The target was the lysozyme inhibitor LprI-like N-terminal domain-containing protein from Rhodobacterales.

Target sequence: MRGGRIFGIGMALLLAARPAVAQDILYSDDATRACLTAAQDSVAQEACIGASANACMSANDLGGTTMGMGGCLDREYQYWDGLLNAYYQTAIARAKKMDAEVRAYTPEAAVAEQTLREMQRAWIPYRDAACDFERAQWGGGTGGGPAAVGCLMRMTGEQALSLGRFGYGQ

Starting minibinder: MKEVLNDLRALRGPEAAAGMNDFMYKAMFEETIKDAEKVDPELAEKLRKLLEEYGDDLEELKKKLAEIVEEVEKKQ

Computed backbone of the complex, before any changes:
Amino acid sequence: MRGGRIFGIGMALLLAARPAVAQDILYSDDATRACLTAAQDSVAQEACIGASANACMSANDLGGTTMGMGGCLDREYQYWDGLLNAYYQTAIARAKKMDAEVRAYTPEAAVAEQTLREMQRAWIPYRDAACDFERAQWGGGTGGGPAAVGCLMRMTGEQALSLGRFGYGQ
Amino acid sequence: MKEVLNDLRALRGPEAAAGMNDFMYKAMFEETIKDAEKVDPELAEKLRKLLEEYGDDLEELKKKLAEIVEEVEKKQ
């Protein structure tokens, strides 16, 4: 009685793998990470945005569907969103250190943390609106979805790199 | 046909389609060709030849695409 139930459940999960086909998009962050490792300035870093999404679209037969293009773009968007959140925390820590130093000499200017938080809070709805506008320029065409997700990926990657440069100094 | 024309209008060079990187632009152009094959095979063949000839010069591709879109819209 002990082993038969487990095997039957496993077989049913394999038959439900149909939903996992869309979830099994061949995606890896490797192309973007390799590009960033080789990049020697901010222009080269920003050119890395999209590298993993492009590899994903090439490795899958996604030229046949806009859904597949959107899926690949969303995966790299999620990569940049993760980096943005991590880099934002590092940037906040540096801004607090700057404010502690500034407070000793010009206390009314110790607003780096406050203005960083305000900037990021304003940036999120700006990004979302900018990408809604990019979708709207497709006038209901099937390219609107991929364009909007690509916009989210691009803008989030740019913000992540900007905050990363600040948070780690130099 | 309506969705094909909407995609072609976006691809011909208005600023939003120009915001896509080159790989995404070409991928979307190929998708639009496939959609066009379903409703207007002659248009799809024109678009395929255009991409083959101008795929390395997207600025020129957009200009040529605009001519095709104008031609198609005159038939309406």

All structures were computed rather than measured, so every effect on binding described here is a prediction.

## Variant 1

The binder replacements Asn6Trp + Glu31His ranked higher than the starting design and were kept. The start had no reliably modeled binding mode. Now Trp6, in helix 1, lay against target Gly139 and Gly140, whose lack of side chains can leave backbone accessible to a flat ring. His31, in helix 2, contacted target Thr66 and Met69 and hydrogen-bonded to Thr142. The contributions of the two replacements were not separated.

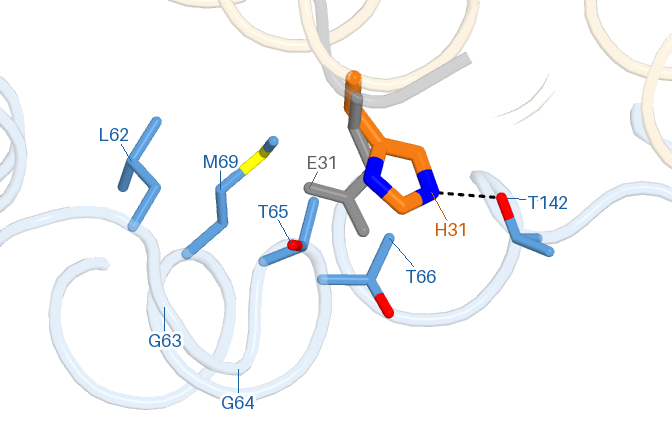
Glu31His near target Thr66, Met69 and Thr142, with the old side chain gray, the new one orange and target residues blue. Only one of the repeated predictions is pictured each time, with dashes for its possible hydrogen bonds; only those that persist from model to model count as bonds in the text.

## Variant 2

Trp6Asn + Met24Phe was inferior by the score to the best design so far. Asn6 exchanged the ring's glycine contacts for a hydrogen bond to the backbone of target Gly139. In helix 2, Met24 had touched target Leu73 and Gly150, whereas Phe24 reached Met69, Leu73, Pro146 and Ala147. Losing the tryptophan may have outweighed this broader packing.

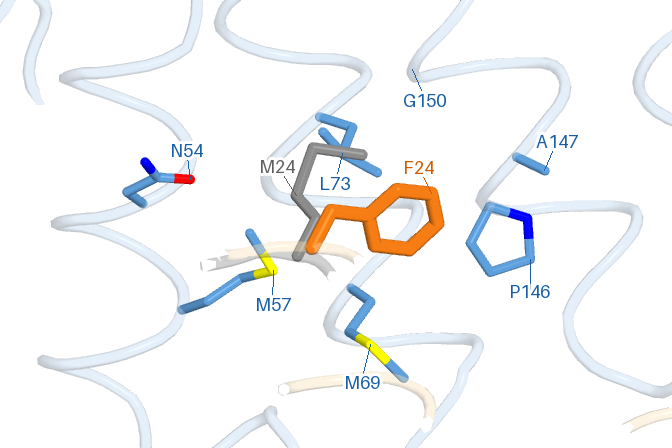
Met24Phe among target Met69, Leu73, Pro146, Ala147 and Gly150.

## Variant 3

With Trp6Tyr, predicted affinity fell. Tyr6 still rested on target Gly140 but no longer covered Gly139, suggesting that the larger indole ring spanned this loop better. Trp6 stayed.

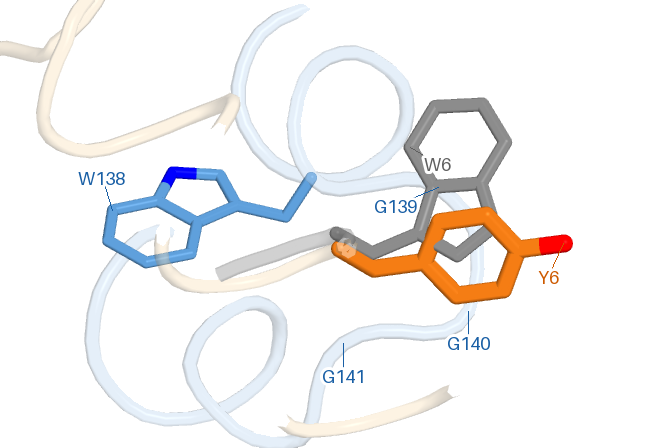
Trp6Tyr beside target Gly139 and Gly140.

## Variant 4

Asp7Gln was predicted to be very harmful. From helix 1, Asp7 had contacted target Trp138 and Gly141 and hydrogen-bonded to the Thr142 side chain and the backbone of Thr142 and Gly143. With Gln7, the binder could not be placed reliably. A short carboxylate is well suited to accepting bonds from backbone amides, an arrangement that the longer, neutral glutamine probably could not reproduce.

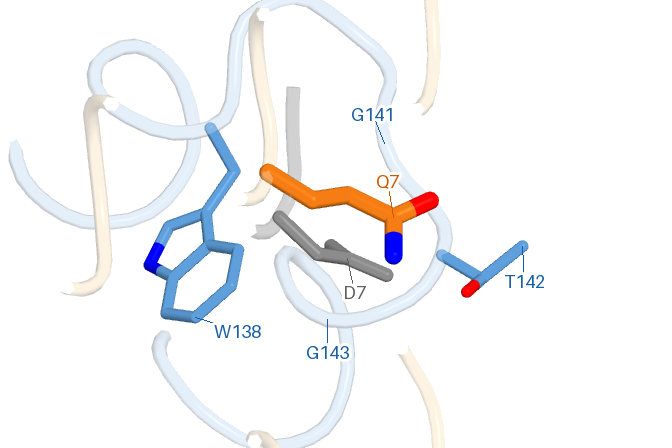
Asp7Gln at target Trp138, Gly141, Thr142 and Gly143.

## Variant 5

Predicted affinity rose with Gly19Ser, which was carried forward. Gly19, in a binder loop, had only grazed target Glu134 and Arg154. Ser19 hydrogen-bonded to both, engaged Glu134 through its backbone as well, and sat against Cys151 and Arg154. Binder Ala16 also gained packing and a backbone hydrogen bond with target Trp138. The small hydroxyl side chain apparently suited this charged patch and may have steadied the loop.

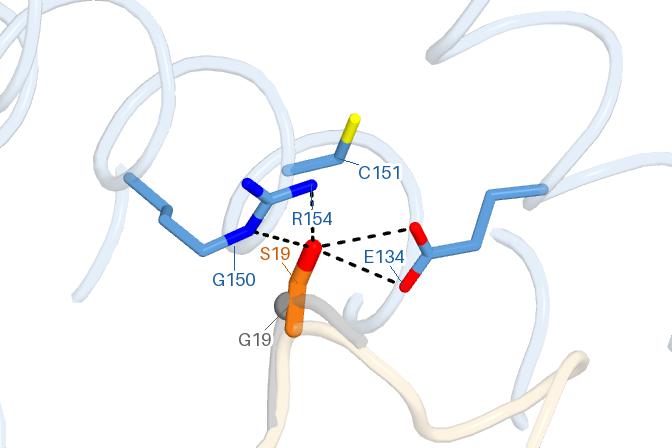
Gly19Ser with target Glu134, Cys151 and Arg154.

## Variant 6

Asn21Ile + Phe23Arg ranked far lower than the best design so far. Ile21, in the loop, touched target Gly50 and Asn54 but lacked the hydrogen bond that Asn21 had made to Asn54. Arg23, in helix 2, kept the phenylalanine's contacts with target Asn54 and Met57 but lost Ser58. Elsewhere, binder Met24 gained target Pro146, and binder Met20 lost target Ala147. Either the missing bond or the exchange of a ring for a charge could have been responsible.

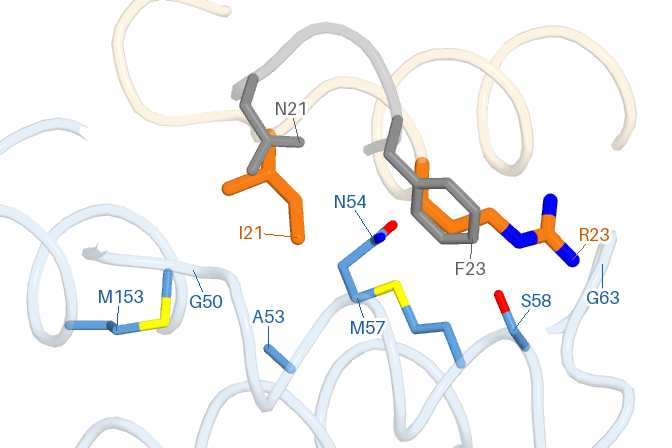
Asn21Ile + Phe23Arg near target Gly50, Asn54, Met57 and Ser58.

## Variant 7

Leu11Met was predicted to be harmless but brought no gain, so Leu11 remained. Both side chains reached from helix 1 to target Trp138, suggesting that another hydrophobic residue of similar size could serve. Binder Ala16 lost its contacts with target Gln137 and Trp138, including the backbone hydrogen bond, at no evident cost.

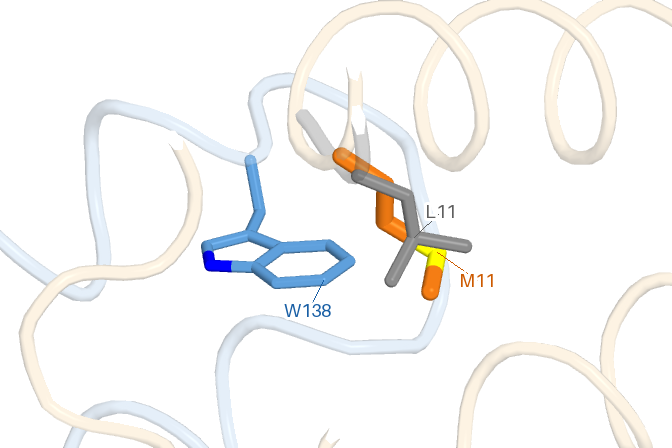
Leu11Met next to target Trp138.

## Variant 8

For Asp7Asn + Ala16Gln, predicted affinity fell. Asn7 preserved the aspartate's hydrogen bonds, although its packing against target Thr142 was lost. In the loop, Gln16 retained contact with target Gln137 and the backbone bond to Trp138 but no longer nestled against that tryptophan. Weaker bonds from a neutral amide, or added bulk at position 16, might explain the decline.

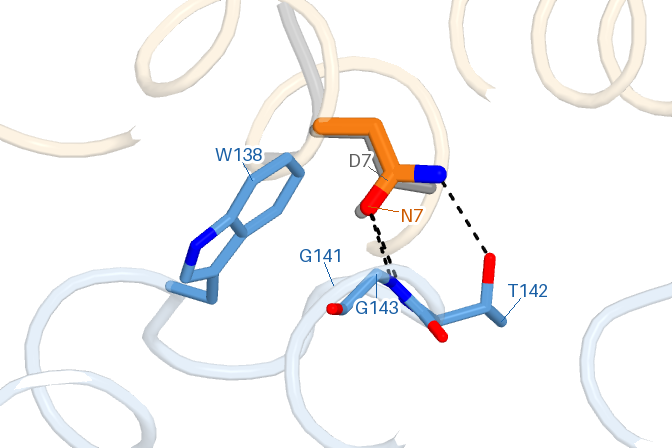
Asp7Asn beside target Trp138, Gly141, Thr142 and Gly143.

## Variant 9

Asp7Gln + Leu11Ile was markedly inferior by the score. Asp7 had bonded to target Thr142 and Gly143, and Leu11 had touched Trp138, but the variant had no dependable placement. Because Asp7Gln alone had done the same, little could be learned about Ile11.

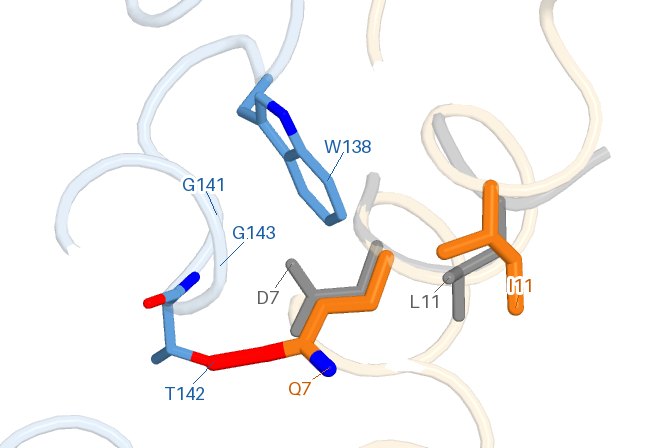
Asp7Gln + Leu11Ile with target Trp138, Thr142 and Gly143.

## Variant 10

Predicted affinity fell sharply with Ala10Leu. Ala10, in helix 1, had sat against target Trp138, and with leucine the binding mode became uncertain. There was probably room for a methyl group here but not for a larger, branched side chain.

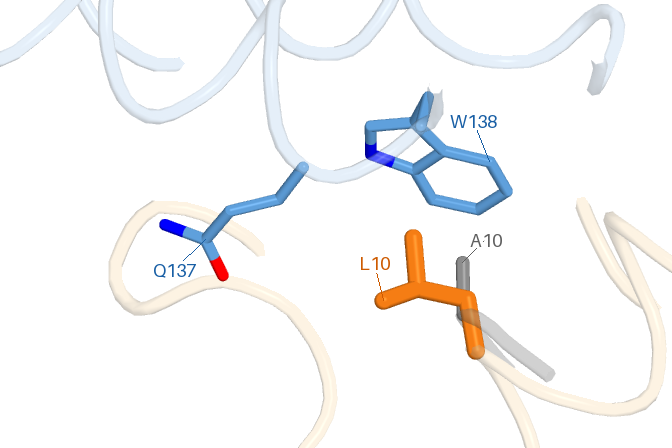
Ala10Leu near target Gln137 and Trp138.

## Variant 11

Met24Phe on its own ranked higher and became part of the best design so far. Met24 had contacted only target Leu73, while Phe24 also reached Met57, Met69 and Pro146, apparently filling this hydrophobic patch more completely. This pointed to Trp6Asn as the likely liability in variant 2, although that variant also lacked Ser19.

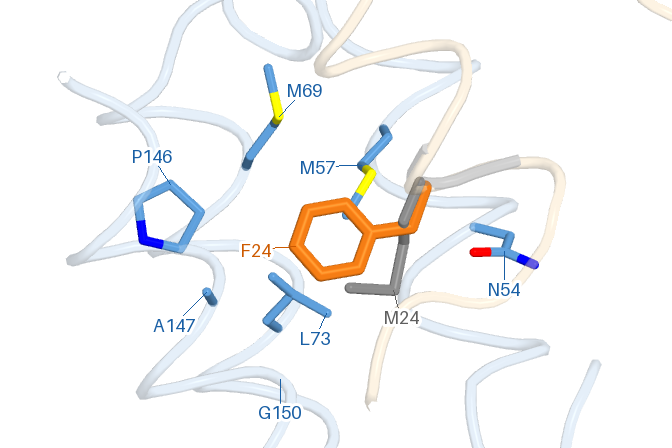
Met24Phe among target Met57, Met69, Leu73 and Pro146.

## Variant 12

Asn21Ser + Phe24Ile was predicted to be strongly harmful. Ser21 lost the hydrogen bond to target Asn54 and made no lasting contact, while Ile24 retained only Leu73 from the hydrophobic patch. Binder Met28 gained target Pro146, but binder Ala16 let go of target Gln137 and Trp138. Both new side chains may have been too short to reach their partners.

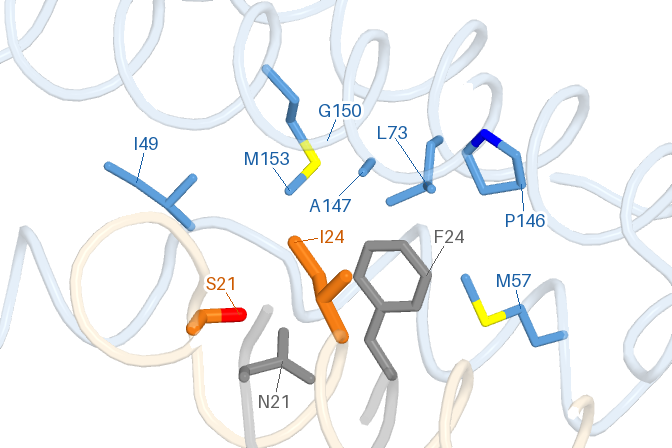
Asn21Ser + Phe24Ile with target Ile49, Met57, Leu73 and Pro146.

## Variant 13

Glu3Gln + Leu11Asn ranked much lower. Glu3, in helix 1, had leaned on target Thr142, and Leu11 on Trp138, but no trustworthy complex emerged for the variant. Placing a polar amide against the tryptophan was a plausible cause, although the change at position 3 could have contributed.

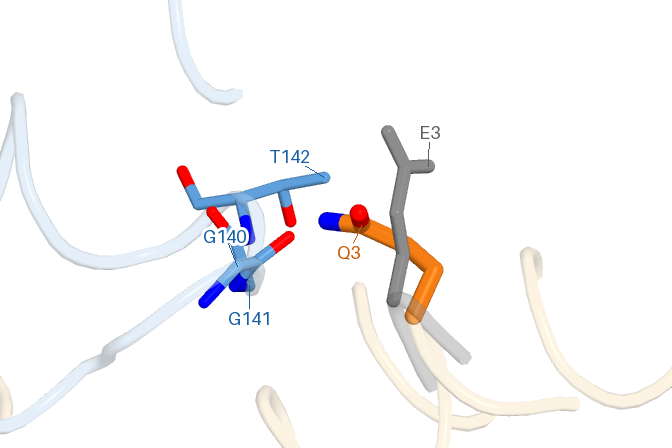
Glu3Gln near target Gly140, Gly141 and Thr142, with the variant laid onto the earlier design's pose.

## Variant 14

Ser19Asp + His31Met was far inferior by the score. Asp19 formed a salt bridge with target Arg154 but lost the serine's bonds to Glu134 and its contact with Cys151. Met31 touched target Gly64, Thr66, Met69 and Thr142 without the histidine's hydrogen bond to Thr142. Binder Ala16 lost its bond to target Trp138, and binder Met28 exchanged target Thr66 for Pro146. The new contacts apparently did not make up for the missing hydrogen bonds, and target Glu134 may have repelled Asp19.

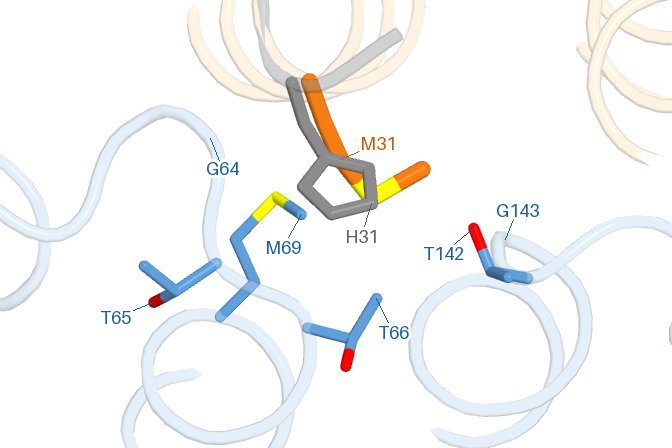
His31Met beside target Gly64, Thr66, Met69 and Thr142.

## Variant 15

Glu3Arg left predicted affinity essentially unchanged and was not adopted. Arg3 kept the contact with target Thr142 and added Gly141. Tolerance of this reversal suggested that charge mattered little at position 3.

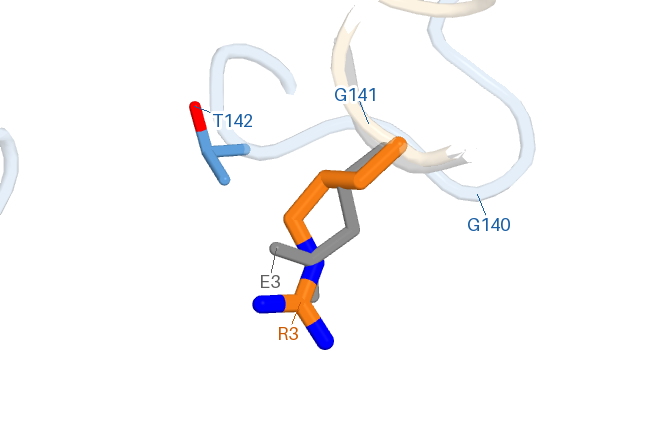
Glu3Arg near target Gly141 and Thr142.

## Variant 16

Glu3Asp + Gly13Ser was predicted to be helpful and was kept. Asp3 touched target Thr142 as Glu3 had, and Ser13, in the loop, just brushed target Gln137, where Gly13 had made no consistent contact. These small differences did not explain the gain, and neither replacement was tested alone.

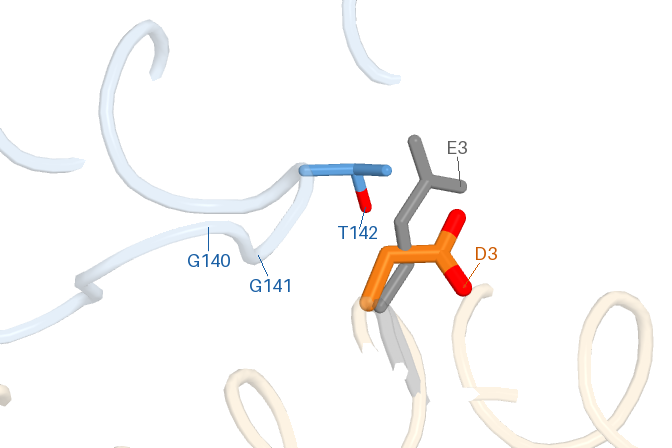
Glu3Asp next to target Gly140, Gly141 and Thr142.

## Final design and target preferences

Variant 16 was the best overall and ranked far higher than the start, with a confidently predicted interface. It carried Glu3Asp + Asn6Trp + Gly13Ser + Gly19Ser + Met24Phe + Glu31His.

Final sequence: MKDVLWDLRALRSPEAAASMNDFFYKAMFEHTIKDAEKVDPELAEKLRKLLEEYGDDLEELKKKLAEIVEEVEKKQ

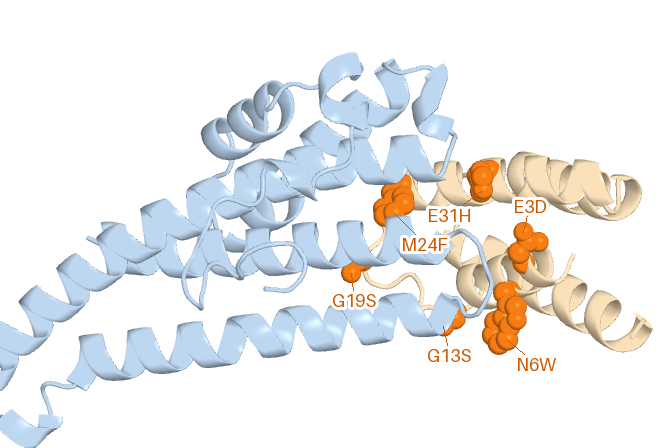
The final complex, with the target pale blue, the binder pale orange and side chains that differ from the start as orange spheres.

In binder helix 1, the predictions favored a broad ring, Trp6, over target Gly139 and Gly140, and a short carboxylate, Asp7, bonded to target Thr142 and Gly143. Target Trp138 was best met by a small Ala10 and a hydrophobic leucine or methionine at position 11. Position 3 accepted either charge.

In the binder loop, they favored a small hydroxyl, Ser19, bonded to target Glu134 and Arg154, and in helix 2 an aromatic Phe24 against target Met57, Met69, Leu73 and Pro146. Support for binder Phe23 and for the hydrogen-bonding Asn21 and His31 came only from paired replacements and was less certain.

The predictions argued against a smaller ring at binder position 6, glutamine at 7 and bulk at 10. More tentatively, they disfavored a polar residue at 11, an acid at 19, a short branched side chain at 24, and giving up hydrogen bonds for extra packing at 21 or 31.